# Minibinder mutations against a Saprospirales transcription elongation factor

Target, a transcription elongation factor from a Saprospirales bacterium: MKRNPKKEIFDACVKRQEELIDNFTNEIETVEKEMNDRDNMPSQTDHNPAAEQLAMYNELKKELEFLKYEMRVLEELDIEKEYTEVAPGAVVVTDKRTFFVCVSIEEVGISGDKKVFGLSTEAPIYASMKGKKKGEDFQFRSYHYKVLDVY

Starting binder: MSFFLFDEDEDEDLDPEEFRELRRRRTRRAKEILRENPDAPSSIFLELLKELVRWEKPYRPSPFFDKDEFGKELRELLEVYEEAERKERRRRRR

Predicted starting complex, target first:
């Protein structure tokens, strides 16, 4: 089976992460605009609706900072290194899914009508595949995976 | 008021489509709770936000967690809250 170049997989993951960062940035700007448009006049009650919007803003900001942290993890990978066993920076081809061990990124499309998942080393499924080599198996949940290639 | 929107253990083994459907159900339920409790929308919104965020954080490492959909769902909940607040303000003026 032909390997997709690791750079292609990496570039697809970076593009997806950039899109996520852009989406969260836009959501934060929308919340900021709505906070400003509430007239800055407080309610007559003891409830402070601005506090709830501020809480929402802060949660979105935390998620954006985490997404930016994940982008830094991606950018620090050595994509020129080739692997024989599952480790950070490896591409893991299985009979079910293909993973790139970096950060959590849901399914991205790559050439050949193939799909890849970004996989964090913190994910439970990573614990099941760590250190596996081509030709070995692992189990996660009720499914068995066959490792077809590692690079 | 505490809402049991989620049991953290229920979601550990879901595939990607099951994760998306469960997330949609949770958001829909949160919107319903907010609409069913129009007298104190601010306090209910805050509790719902805290529960949704608490649930999502442990699952962020999963390759099946859709980070973009999480943000969209939070935005939708905020919109329902803001509508409830506008209606509450109008009722006080009458």
């Amino acid at each position: 089976m032909k390997r997709n170049p690791k750079k292609e997989i990496f570039d697809a993951c970076v593009k997806r992460q950039e899109e996520l960062i852009d989406n969260f940035t836009n959501e934060i700007e929308t919340v900021e605009k709505e906070m400003n448009d509430r007239d800055n006049m407080p309610s007559q009650t003891d409830h402070n609706p601005a506090a709830e919007q501020l809480a929402m803003y802060n949660e979105l900001k935390k998620e954006l900072e985490f997404l930016k942290y994940e982008m830094r993890v991606l950018e620090e990978l050595d994509i020129e290194k080739e692997y024989t066993e599952v480790a950070p920076g490896a591409v893991v081809v299985t009979d079910k899914r293909t993973f790139f061990v970096c950060v959590s990124i849901e399914e991205v499309g790559i050439s050949g009508d193939k799909k890849v998942f970004g996989l964090s080393t913190e994910a439970p499924i990573y614990a099941s595949m760590k250190g596996k080599k081509k030709g070995e198996d692992f189990q996660f949940r009720s499914y068995h995976y066959k490792v077809l290639d590692v690079y | 008021m505490s809402f049991f929107l989620f049991d953290e253990d229920e979601d550990e083994d879901l595939d990607p489509e099951e994760f998306r459907e469960l997330r949609r159900r949770r958001t829909r339920r949160a919107k319903e709770i907010l609409r069913e409790n129009p007298d104190a929308p601010s306090s209910i919104f805050l509790e719902l936000l805290k529960e949704l965020v608490r649930w999502e954080k442990p699952y962020r490492p999963s390759p099946f967690f859709d980070k973009d959909e999480f943000g969209k769902e939070l935005r939708e909940l905020l919109e329902v809250y803001e509508e409830a607040e506008r209606k509450e303000r109008r009722r006080r003026r009458r």

All structures and outcomes here were computed by structure prediction, and none was measured in an assay.

## The binder's loops and helix 2

Step 1, P61N+R75S, altered a loop and helix 3 of the starting binder, which had no reliable placement on the target. The variant ranked lower. Its placement was also uncertain, leaving no contacts to explain the result.

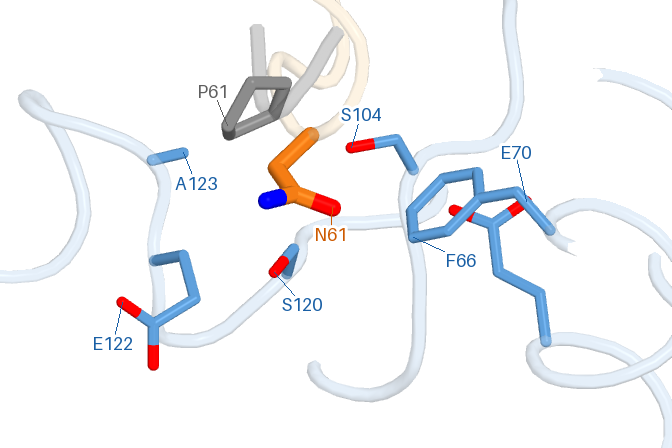
P61N near target F66 and E122, with the old side chain gray, the new one orange and target residues blue. Here and below, any dashes link polar atoms that lie close in one sampled model; some don't hold up in repeat predictions, and the text doesn't count them.

Step 2, S42Y+V53N, changed helix 2 positions whose partners were likewise undefined. It came out behind the start in the prediction, again without a dependable pose to interpret.

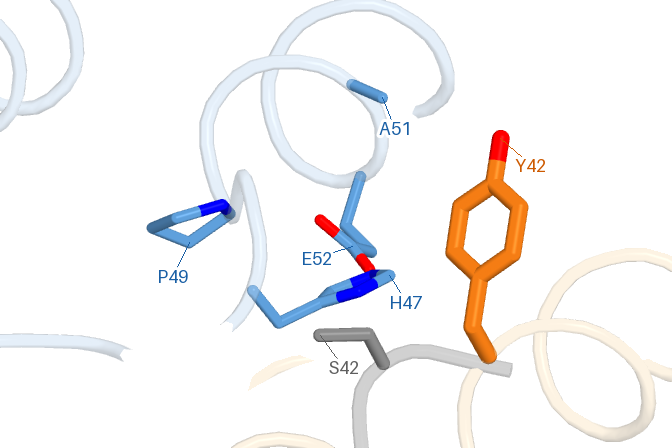
S42Y near target H47, P49 and E52.

Step 3, D15E+P61H, replaced loop residues that also had no established contacts. The pair ranked higher and became the running best. Binder E15 formed a salt bridge with target R97 and lay against Y143, while binder H61 met target F66 and E122. Glutamate's longer reach and histidine's flat ring may each have helped.

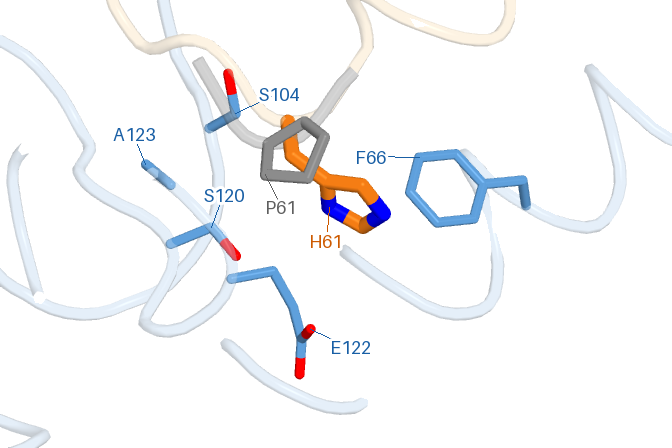
P61H near target F66, S104 and E122.

Step 4, L49S, removed a helix 2 leucine that rested on target M56. The variant fell far behind in the prediction. No reliable pose remained, probably because a small polar serine could not replace leucine's hydrophobic contact with methionine.

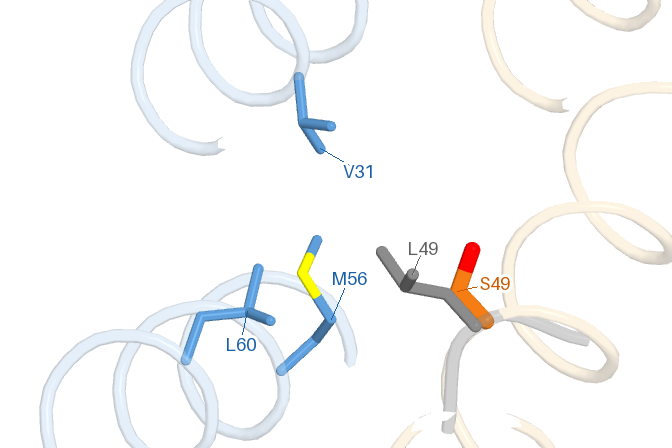
L49S, overlaid on the earlier design's pose, near target V31, M56 and L60.

Step 5, L49Y+P63M, changed the same leucine and a loop proline that sat against target F117, L119 and I125. It was expected to reduce affinity. The placement became uncertain; tyrosine may have been too bulky, or the loop may have needed proline's rigidity.

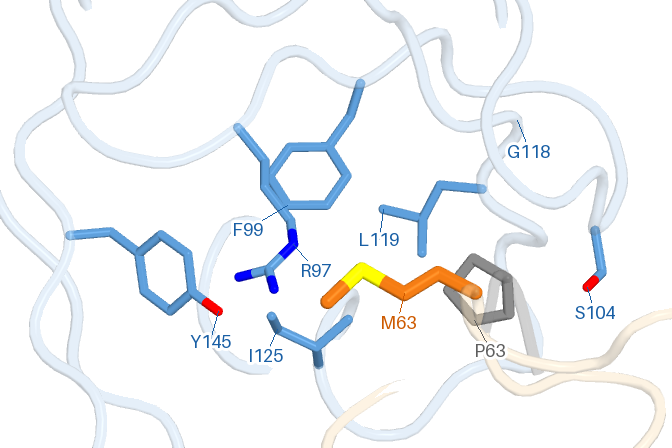
P63M near target F99, L119 and I125.

## Helix 3 and the loops facing the target's strands

Step 6, G71R, gave a side chain to a helix 3 glycine that only grazed target E27. It ranked far higher and was carried forward. The arginine lay along target N23, F24 and E27, forming a salt bridge with E27, so both its length and its charge probably mattered. The binder also shifted: its S42 and F45 gained contact with target E52, while its F64 left target I125 and its F70 left target F24.

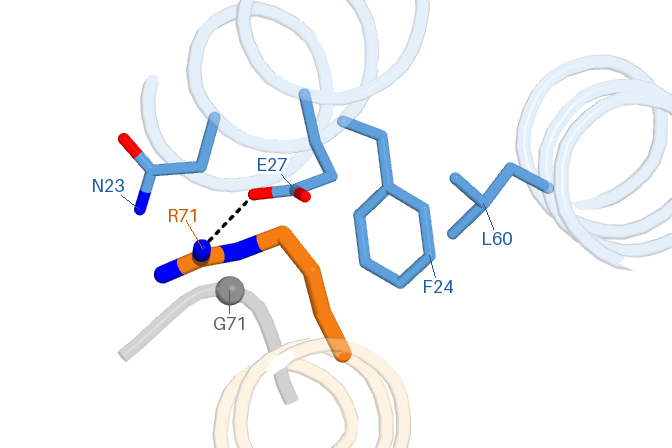
G71R near target N23, F24 and E27.

In step 7, E12K+F64Y, the original loop residues were a glutamate salt-bridged to target R141 and a phenylalanine against target R97 and F117. A large reduction in affinity was expected. The pose was no longer dependable, possibly because lysine put a positive charge beside R141, although the tyrosine was not tested alone.

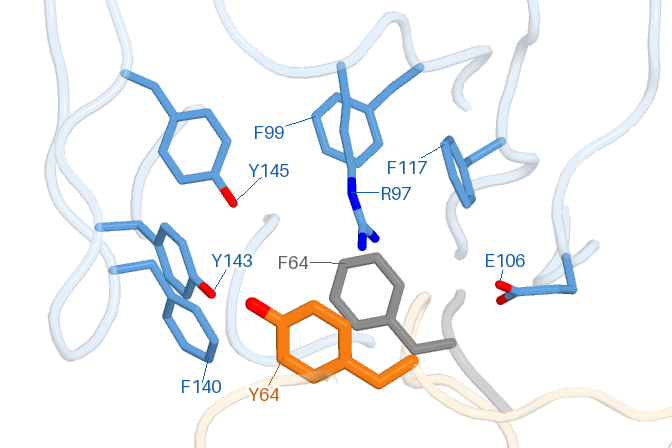
F64Y near target R97, F99 and F117.

Step 8, E12L+E85D, replaced that glutamate and another in helix 3 that touched target P49. This variant came out ahead in the prediction and became the running best. Binder L12 only brushed target R141, showing that the old salt bridge was dispensable here, and binder D85 formed a new one with target R38. That pairing may explain the gain, but neither mutation was isolated.

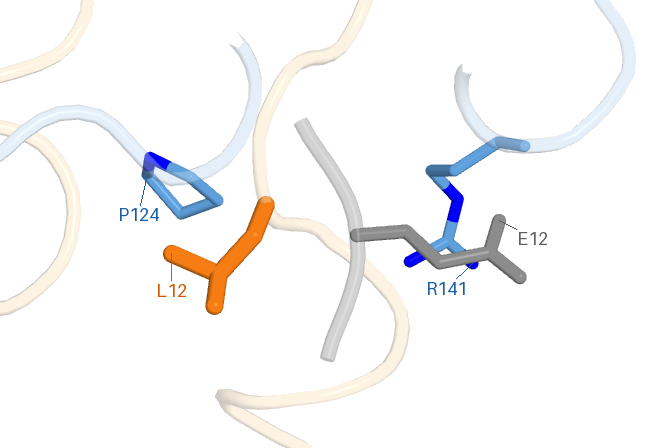
E12L near target P124 and R141.

Step 9, F64Y+D66S, concerned the loop before helix 3. Binder F64 lay against target R97, F99 and F117, while binder D66 bridged to target R16 but sat near the like-charged E106. The ranking was essentially unchanged, and the pair was not kept. The tyrosine hydrogen-bonded to target R97 and retained F117 but lost F99; the serine traded the salt bridge for a hydrogen bond to E106. Tyrosine's tolerance here pointed toward the lysine as the problem in step 7.

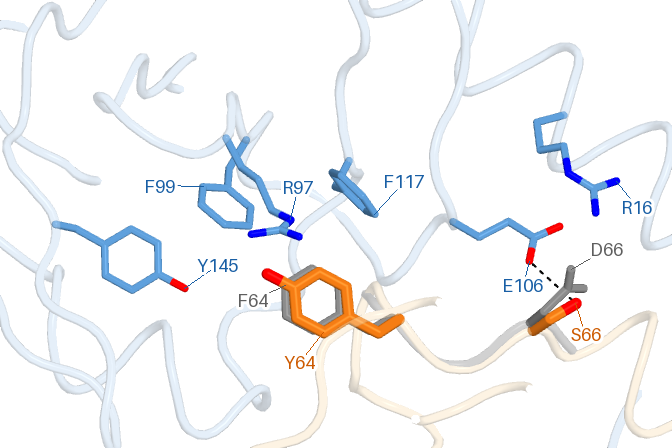
F64Y+D66S near target R16, R97, E106 and F117.

Step 10, P63L+D66H, changed that aspartate and the proline, which now rested on target F117 and L119. It ranked far lower. Leucine met target F99 and F117, histidine lay on E106 without bridging to R16, and the binder shifted, its E15 and P16 losing target R97. Since serine had given up the same bridge at little net cost, losing proline or adding histidine's bulk seemed likelier causes.

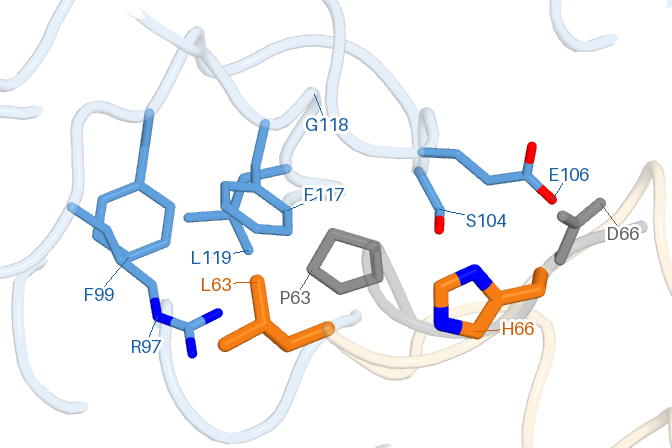
P63L+D66H near target F99, E106, F117 and L119.

## Helices 2 and 3 and their adjoining loops

Step 11, D39E, lengthened a loop residue with no persistent target contact. It came out level in the prediction and was not retained. The glutamate found no steady partner either, consistent with a position outside the interface.

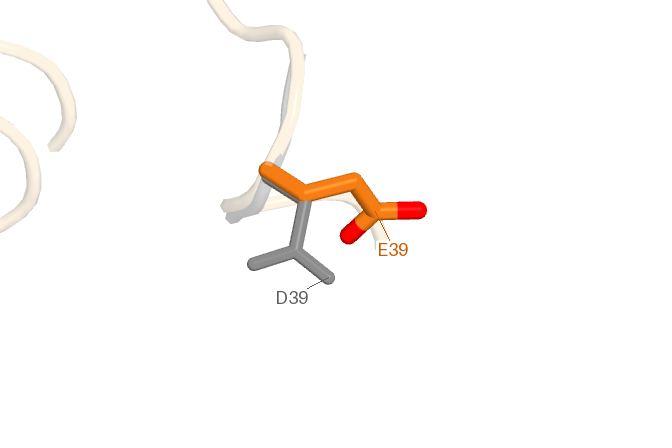
D39E, with no target residue close enough to be drawn.

Step 12, F45Y+L74F, altered a helix 2 phenylalanine against target E52 and a helix 3 leucine against target M56. The pair was expected to reduce affinity greatly. Tyrosine held no steady contact, whereas the new phenylalanine touched target M56 and L60. Binder S42 lost its hydrogen bond to target E52 and binder L49 left target A55, suggesting that one or both larger side chains disturbed the helices' fit.

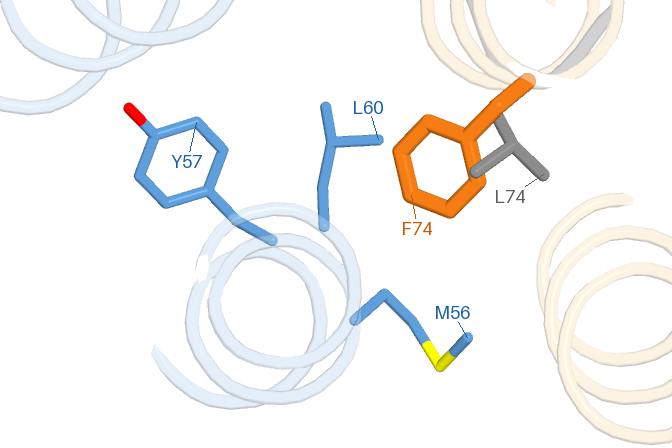
L74F near target M56, Y57 and L60.

Step 13, R60F+Y81M, replaced a helix 2 arginine that bridged to target E63 and touched F66, and a helix 3 tyrosine hydrogen-bonded to target E52. The result ranked lower. Phenylalanine still touched target E63 and methionine E52, but both polar bonds were gone, a plausible cost of setting nonpolar groups against carboxylates.

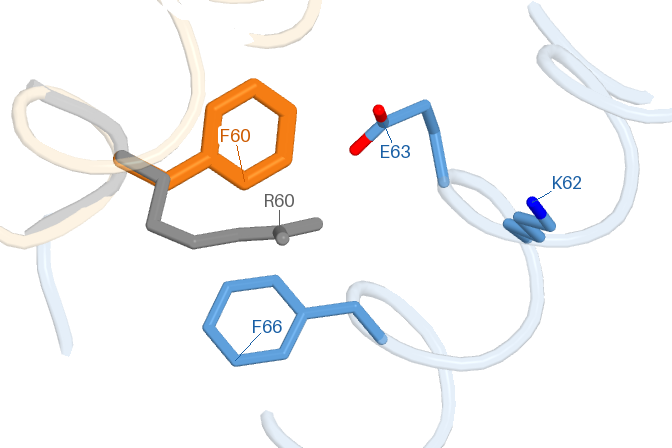
R60F near target K62, E63 and F66.

Step 14, K67R+Y81H, changed the same tyrosine and a helix 3 lysine that bonded to target E70 and the backbone of S104. It came out behind in the prediction. Arginine bridged to target E63 and E70 and touched F24 and L67, while histidine kept a hydrogen bond to E52. The contacts did not clearly explain the decline, though the bond to target S104 and binder D85's bridge to target R38 both disappeared.

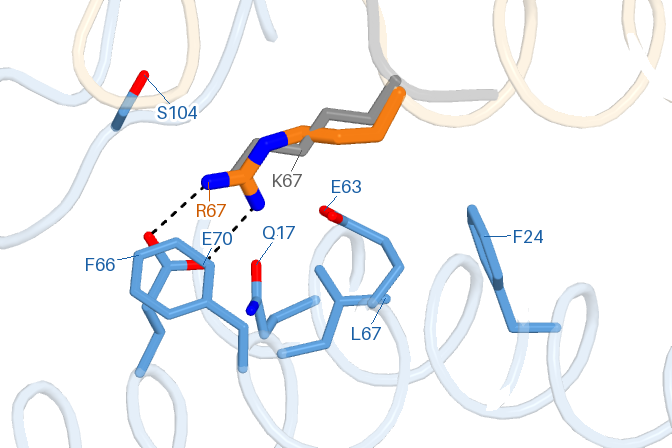
K67R near target F24, E63, E70 and S104.

Step 15, F64N+D68T, removed the loop phenylalanine from target R97, F99 and F117, along with a helix 3 aspartate that touched target L20 and hydrogen-bonded to N23. The variant ranked far lower. It could not be placed reliably. Given the earlier tolerance of tyrosine, position 64 may need an aromatic ring, but threonine could also have contributed.

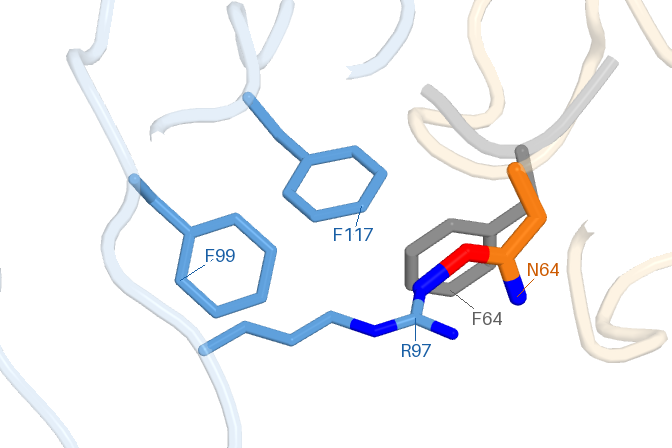
F64N near target R97, F99 and F117.

Step 16, D66E, extended the loop aspartate lying between target R16 and E106. No appreciable change in affinity was expected, and the running best stood. Glutamate stayed near the like-charged E106 and lost the R16 bridge, suggesting that this bridge mattered little or was offset by new contacts from binder D13 and E18 to target R141.

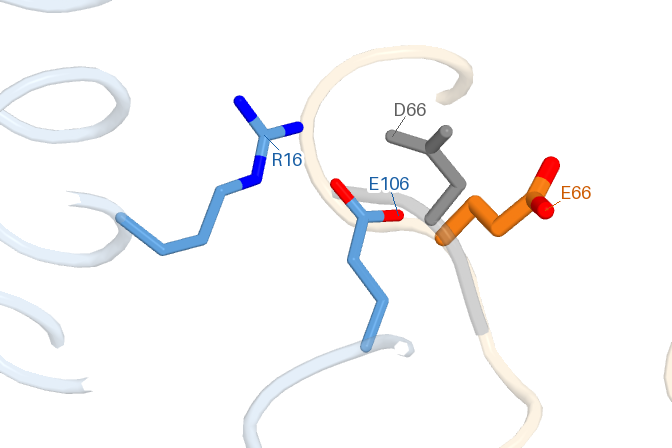
D66E near target R16 and E106.

## The interface as a whole

The best design carried E12L+D15E+P61H+G71R+E85D, ranked far higher than the start and had a confidently predicted interface.

Final binder: MSFFLFDEDEDLDLEPEEFRELRRRRTRRAKEILRENPDAPSSIFLELLKELVRWEKPYRHSPFFDKDEFRKELRELLEVYEEADRKERRRRRR

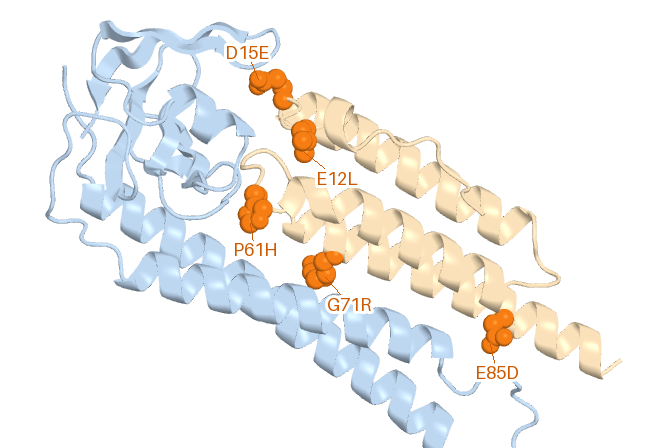
The final complex, with the target pale blue, the binder pale orange and side chains differing from the start as orange spheres.

The clearest single-mutation evidence favored arginine at binder position 71, along target N23, F24 and E27, and leucine at position 49, against target A55 and M56. With less certainty, since these mutations came in pairs, the predictions favored proline at binder position 63 and an aromatic ring at 64 over the strands around target F117, plus the original F45 and L74 against target E52 and M56, respectively.

Around those contacts, they favored complementary polar groups: binder E15 and D85 for target R97 and R38, binder R60 and K67 for target E63 and E70, and binder Y81 for target E52. Binder H61, beside target F66 and E122, also arrived in a favorable pair. Position 39 tolerated glutamate, and position 66 tolerated glutamate or, alongside F64Y, serine.

The predictions argued against small polar residues at hydrophobic contacts and, more tentatively, against extra bulk at binder positions 45, 49 and 74, nonpolar replacements facing target glutamates, and a positive charge beside target R141.